# Fitting a minibinder to glutamyl-tRNA synthetase

An arginine stood out at this site on glutamyl-tRNA synthetase from Alphaproteobacteria: the first, fourth and fifth helices of a 94-residue minibinder converged on it. The rest of the site mixed further basic residues with aromatic and aliphatic patches. All structures here were computed models, and all binding outcomes were predictions drawn from them, not measurements.

Target sequence: MTQQALLAAVLSAIDRANAADPTLEQVDANCEPAALLYGQRMSQVLDEFAPEAGELLRIAVRGQHIERWKRPRKDYPEGRAGYLTWRRDAARYHAERVCELMAAEGYDAASMQRVASLIRKEAIKRDADAQTLEDVACLVFMRAYFSPFADKRTPEELYRIVEKTARKMSPEGRRAALLLPLPAELVPAIEAAE

Starting binder, the first lead: GEADEIIIELLEEFALVLGINLGVDPEELAKQFIELYENGDYEELLAILEEYAEDFDDLEDYADVISELIKSGNADREAVEKYLDAIEEVEEYF

Here is the predicted structure of the unmutated complex.
Amino acid sequence: MTQQALLAAVLSAIDRANAADPTLEQVDANCEPAALLYGQRMSQVLDEFAPEAGELLRIAVRGQHIERWKRPRKDYPEGRAGYLTWRRDAARYHAERVCELMAAEGYDAASMQRVASLIRKEAIKRDADAQTLEDVACLVFMRAYFSPFADKRTPEELYRIVEKTARKMSPEGRRAALLLPLPAELVPAIEAAE
Amino acid sequence: GEADEIIIELLEEFALVLGINLGVDPEELAKQFIELYENGDYEELLAILEEYAEDFDDLEDYADVISELIKSGNADREAVEKYLDAIEEVEEYF
Repeated sequence: MTQQALLAAVLSAIDRANAADPTLEQVDANCEPAALLYGQRMSQVLDEFAPEAGELLRIAVRGQHIERWKRPRKDYPEGRAGYLTWRRDAARYHAERVCELMAAEGYDAASMQRVASLIRKEAIKRDADAQTLEDVACLVFMRAYFSPFADKRTPEELYRIVEKTARKMSPEGRRAALLLPLPAELVPAIEAAE
Repeated sequence: GEADEIIIELLEEFALVLGINLGVDPEELAKQFIELYENGDYEELLAILEEYAEDFDDLEDYADVISELIKSGNADREAVEKYLDAIEEVEEYF
């Protein structure tokens, strides 16, 4: 089987898993499973932002939140420690599930370990692929998920959150964010993150 | 003061999550962090928290908030909680 065929098979398997999400999101005239839509948006932004991205990064990007509804936050204690424990448990679950799908398609252990490391965020510093994953996630948030989030918050709160988000991004990621149709008052928050 | 209470609570939460990740006693970590804070060894404390936050991405937000509170001295518990709640909501997308 060619590498192109293996990649397509894993991405299809991730999509099939996420199609079972009972949470639906309205997109124009359609309702889509939320987890499926998230993965598709991640891949679309990756293709636009880093079209030369390698196979393993494409798998990590599409699968980062595979079956996220199966580890719901509500099963964890309230409070900051419960939240952080949930985040780590969810990332471990996502990595395990993606690696299972990769193994079923015949990927070797080194490839699975690389994807798992990206999903668990074990190599963020000095890892260009980890930085690209973070840039893409930030861009997806700003493009597709920002408006409902912003509607609940004051301009001061939004400025602080956008500045924090932009600080996670590379200079290239921040330049891409400035091309998004964000409210003009938030542009300085992205520029301040430099 | 109220700023001290908030910072100590955040240091305890930081230590709890760190202890779980490292498999060590979180009370020992919290004692070390709180002792540095209470002695006024802020530069050493913040450097340690930042180093751990490099290894455990989930802790970076706490290190940032603790640093801001120490540097500003501004103790607004509601504002801190709203900010961390908002960060938690955004981080669910990452």

## 1. F94E

F94E was flagged as probably leaving predicted affinity unchanged. The binder's terminal Phe94 had rested against target Ala137, Cys138, Thr165 and Lys168. Glutamate gave up much of that packing and formed a salt bridge with Lys168, but approached the target's acidic Glu134. These effects may have cancelled, and Phe94 stayed.

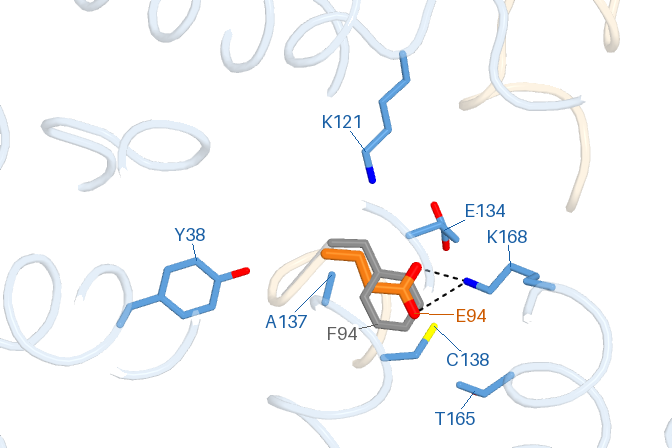
F94E, with the old side chain gray, the new one orange, and target residues including Glu134, Ala137 and Lys168 blue. Dashes in these pictures mark polar contacts in a single prediction; the text follows the consensus of the predictions, so the two can differ.

## 2. L84Y/Y93M

L84Y/Y93M made predicted binding weaker and was dropped. Binder Tyr84 still touched target Arg80, and Met93 kept the contacts with target Phe141 and Tyr145 while adding packing against Tyr38. However, Arg80 lost its backbone hydrogen bond with binder Glu81 and its salt bridge with binder Asp85. That disturbance may explain the decline, though neither substitution was tested alone.

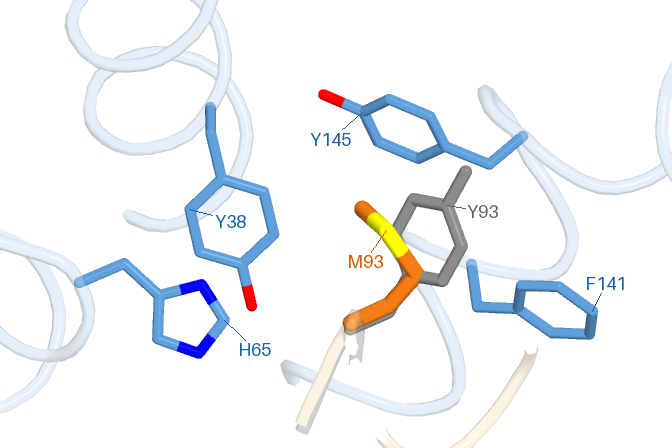
Y93M with target Tyr38, His65, Phe141 and Tyr145.

## 3. Y62F/E88I

For Y62F/E88I, the predicted call was no change in binding, so the current lead stood. Binder position 62 lost contact with target Leu84, and Ile88 kept its packing but could not form a salt bridge with target Arg80. Binder Glu13 paired with that arginine instead, perhaps compensating.

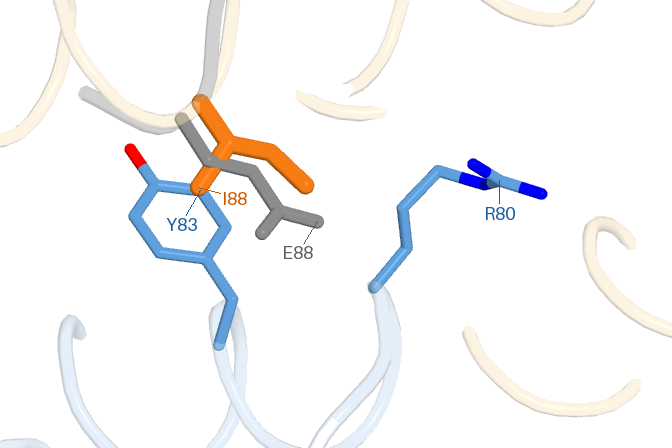
E88I with target Arg80 and Tyr83.

## 4. V17I

V17I registered as probably neutral for computed affinity and was not kept. In the binder's first helix, valine had touched target Ala81 and Leu84. Isoleucine touched only Leu84, so its extra carbon found no new partner.

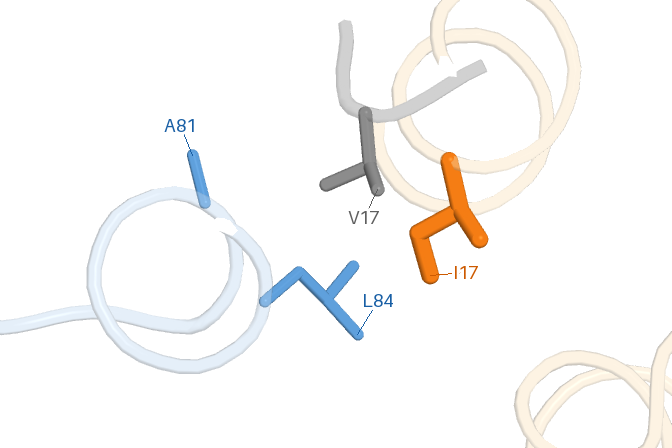
V17I with target Ala81 and Leu84.

## 5. F94I

F94I made modelled binding stronger, and this variant became the current lead. Isoleucine retained packing against target Ala137, Cys138 and Lys168, although the contact with Thr165 and the backbone hydrogen bond to His65 disappeared. Binder Ala86 also gained contacts with target Phe149 and Arg153. A compact, branched hydrophobe may have let the fifth helix settle better than either a ring or a charge did.

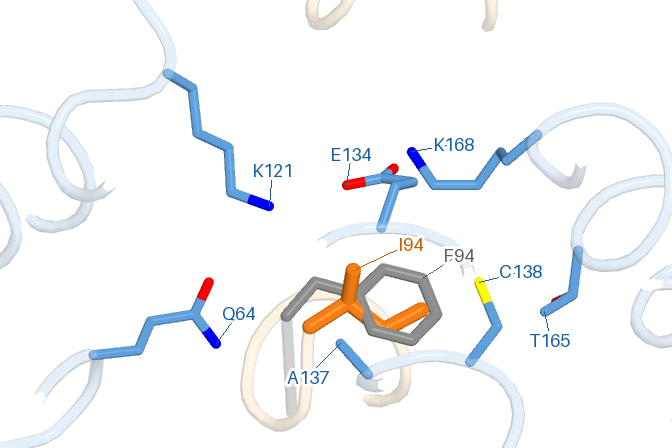
F94I with target Ala137, Cys138, Thr165 and Lys168.

## 6. V90A

The prediction for V90A was no effect on binding, and valine stayed. Alanine in the binder's fifth helix still reached target Phe141 and Phe149, suggesting that a methyl group sufficed. Nearby, binder Ile94 traded contact with target Lys168 for Phe141.

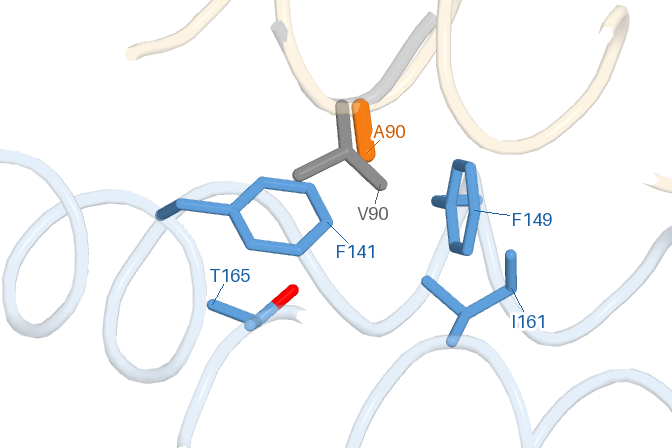
V90A with target Phe141, Phe149, Ile161 and Thr165.

## 7. I6L/E44K/E81N

I6L/E44K/E81N was flagged as unlikely to alter predicted affinity and was set aside. Binder positions 6 and 44 had no lasting target contact before or after. Asn81 replaced a salt bridge to target Arg80 with a hydrogen bond, so a neutral polar partner seemed adequate there.

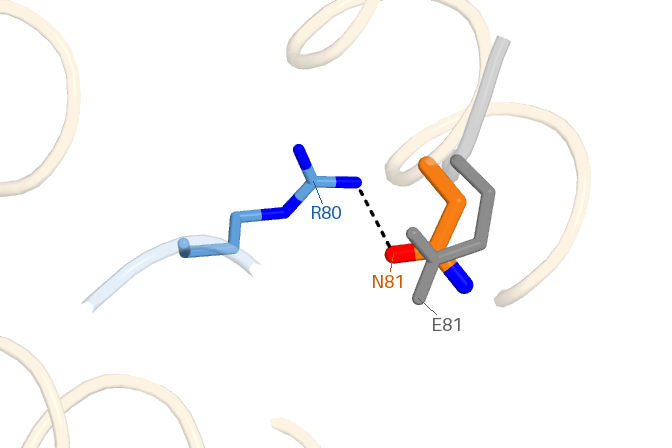
E81N with target Arg80.

## 8. V17E/N74K/V90A

V17E/N74K/V90A strengthened predicted binding, and all three substitutions were carried forward. Binder Glu17 still lay against target Leu84 and added a salt bridge to target Arg88. Binder position 74, in a loop, made no stable contact, and V90A alone had been neutral. The new charge pair was therefore the likeliest explanation, although no variant isolated it.

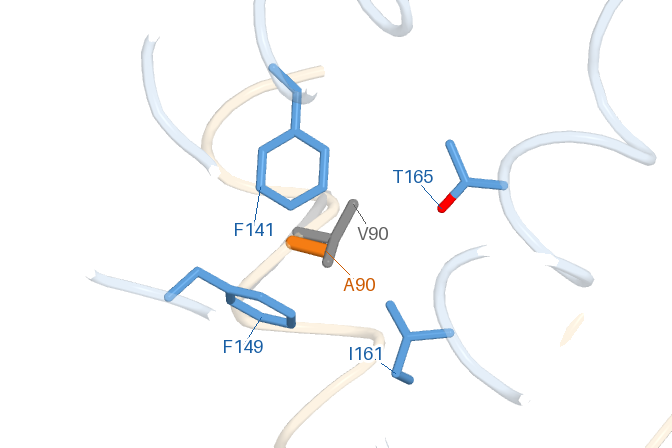
V90A with target Phe141, Phe149, Ile161 and Thr165.

## 9. Y93F

For Y93F, the computed verdict was unchanged binding, and tyrosine was retained. Phenylalanine preserved the packing against target Phe141 and Tyr145 and the backbone hydrogen bond to target Tyr38. The hydroxyl apparently contributed little.

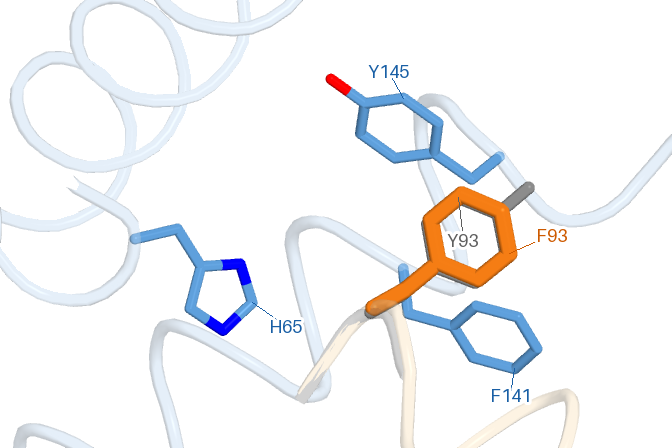
Y93F with target His65, Phe141 and Tyr145.

## 10. D57P

D57P was flagged for a predicted affinity gain and joined the current lead. Early in the binder's fourth helix, aspartate had touched target Ile124 while sitting near the negative charge of target Glu134. Proline kept the packing and removed that likely repulsion. Its rigid ring, often well tolerated at the start of a helix, may also have helped.

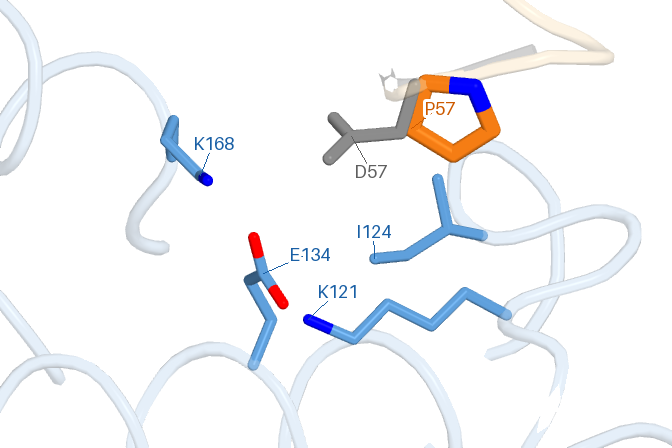
D57P with target Lys121, Ile124, Glu134 and Lys168.

## 11. E60W

E60W made no appreciable difference to modelled binding and was not adopted. Binder Glu60 had formed a salt bridge with target Lys125, whereas tryptophan found no stable partner. Binder Asp61 also lost its bridge to target Lys164. The contacts did not explain why these losses were tolerated.

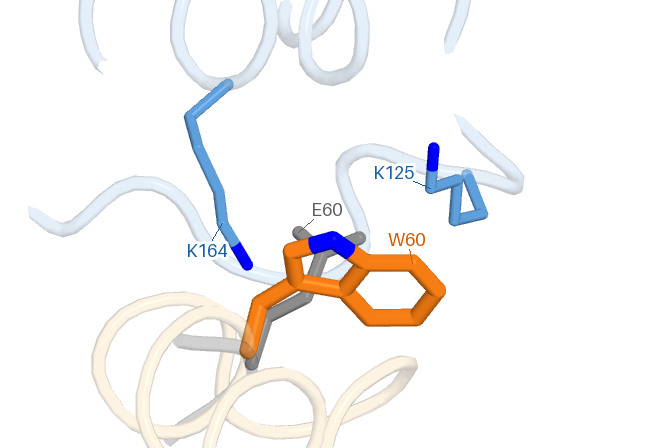
E60W with target Lys125 and Lys164.

## 12. D58W/D85Q

The predicted call on D58W/D85Q was reduced binding, so the current lead stood. Binder Trp58 lay against target Arg87 and Lys121 but lacked aspartate's salt bridge to Arg87. Binder Gln85 let go of target Arg80, and binder Glu88 lost its bridge there too, although Glu13 gained one. Poorer charge pairing was a plausible cause, but the substitutions could not be judged separately.

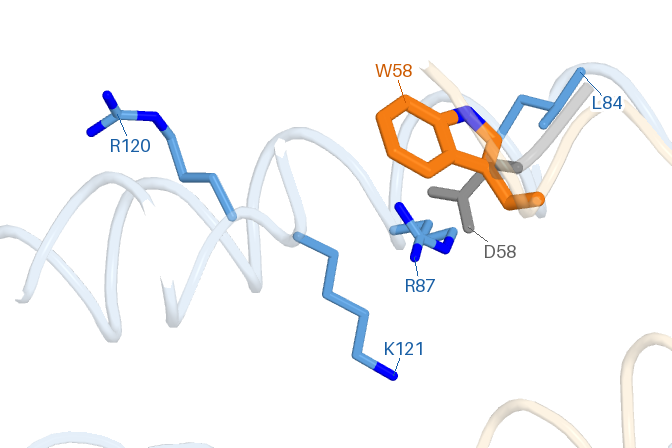
D58W with target Leu84, Arg87, Arg120 and Lys121.

## 13. E88W

E88W was flagged for a predicted affinity loss and discarded. Tryptophan still touched target Arg80 and Tyr83 but lost the salt bridge to Arg80. Isoleucine had lost it too, in the neutral Y62F/E88I variant, so charge alone seemed an incomplete explanation. The bulky ring may have disturbed its neighbours: binder Asp85 and Glu91 lost their bridges to target Arg80 and Arg87, respectively.

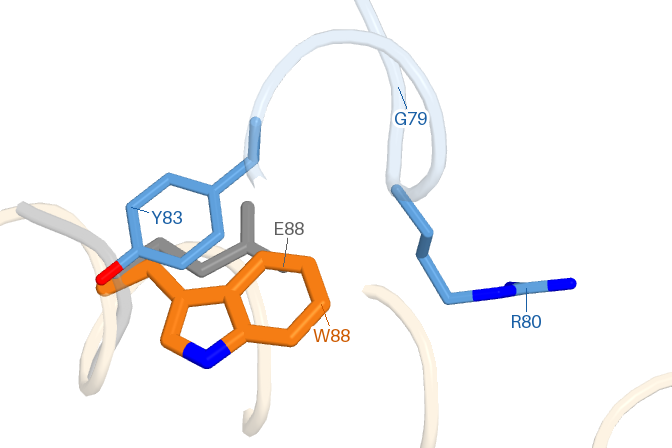
E88W with target Gly79, Arg80 and Tyr83.

## 14. E13V/E91N

E13V/E91N made computed binding stronger, and both substitutions were kept. Binder Val13 still touched target Arg80 but lost a hydrogen bond to the backbone of target Ala81. Binder Asn91 gave up salt bridges to target Arg87 and Lys168, but no longer placed a negative charge near target Glu134. Meanwhile, binder Asp61 paired with Lys168. Relief of repulsion may have outweighed the losses, though neither substitution was isolated.

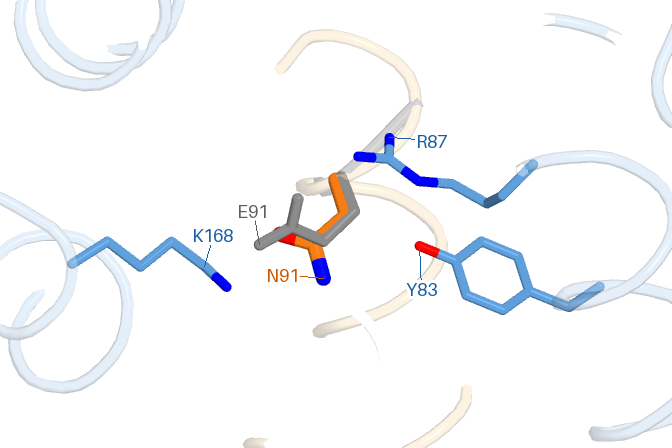
E91N with target Tyr83, Arg87 and Lys168.

## 15. I94V

For I94V, the prediction was about the same binding, and isoleucine stayed. Valine lost contact with target Phe141 but kept the packing against Ala137 and Cys138 and the backbone hydrogen bonds to Gln64 and Lys121. Either branched side chain seemed to fit.

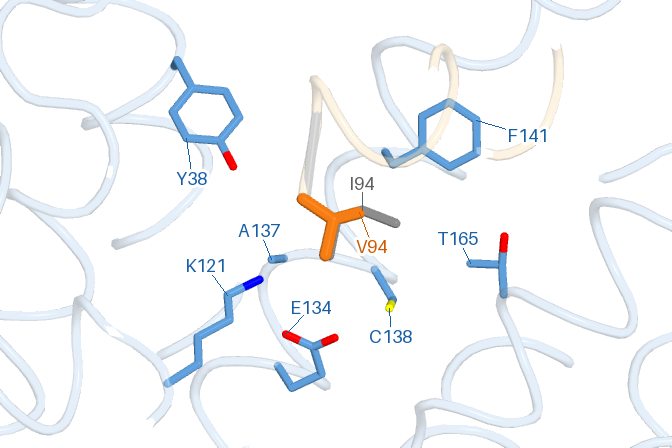
I94V with target Lys121, Ala137, Cys138 and Phe141.

## What the target wanted

The best design was variant 14, which combined E13V/V17E/D57P/N74K/V90A/E91N/F94I. Its predicted binding was far better than the starting binder's, and its interface was modelled with confidence.

Final sequence: GEADEIIIELLEVFALELGINLGVDPEELAKQFIELYENGDYEELLAILEEYAEDFPDLEDYADVISELIKSGKADREAVEKYLDAIEEANEYI

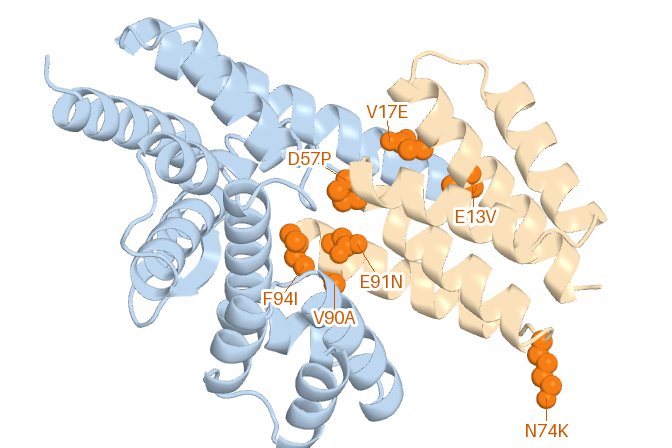
The final complex, with the target pale blue, the binder pale orange, and side chains that differ from the start as orange spheres.

The binder's fifth helix and terminus carried much of the interface. The predictions favored a compact, branched hydrophobe at binder position 94, against target Ala137 and Cys138. Beside the target's aromatic residues, tyrosine or phenylalanine served at position 93, and alanine or valine at 90.

The favored designs also placed acids at binder positions 17, 58, 85 and 88, facing target Arg88, Arg87 and Arg80. Every variant predicted to bind more weakly had lost the bridge from binder Asp85 to target Arg80, though always alongside other changes. Near target Glu134, the predictions leaned instead toward uncharged residues: proline at binder position 57 and, less certainly, asparagine at 91. Overall, they favored pairing the target's arginines with acids while avoiding negative charge beside Glu134 and bulky rings that disrupted the network around Arg80.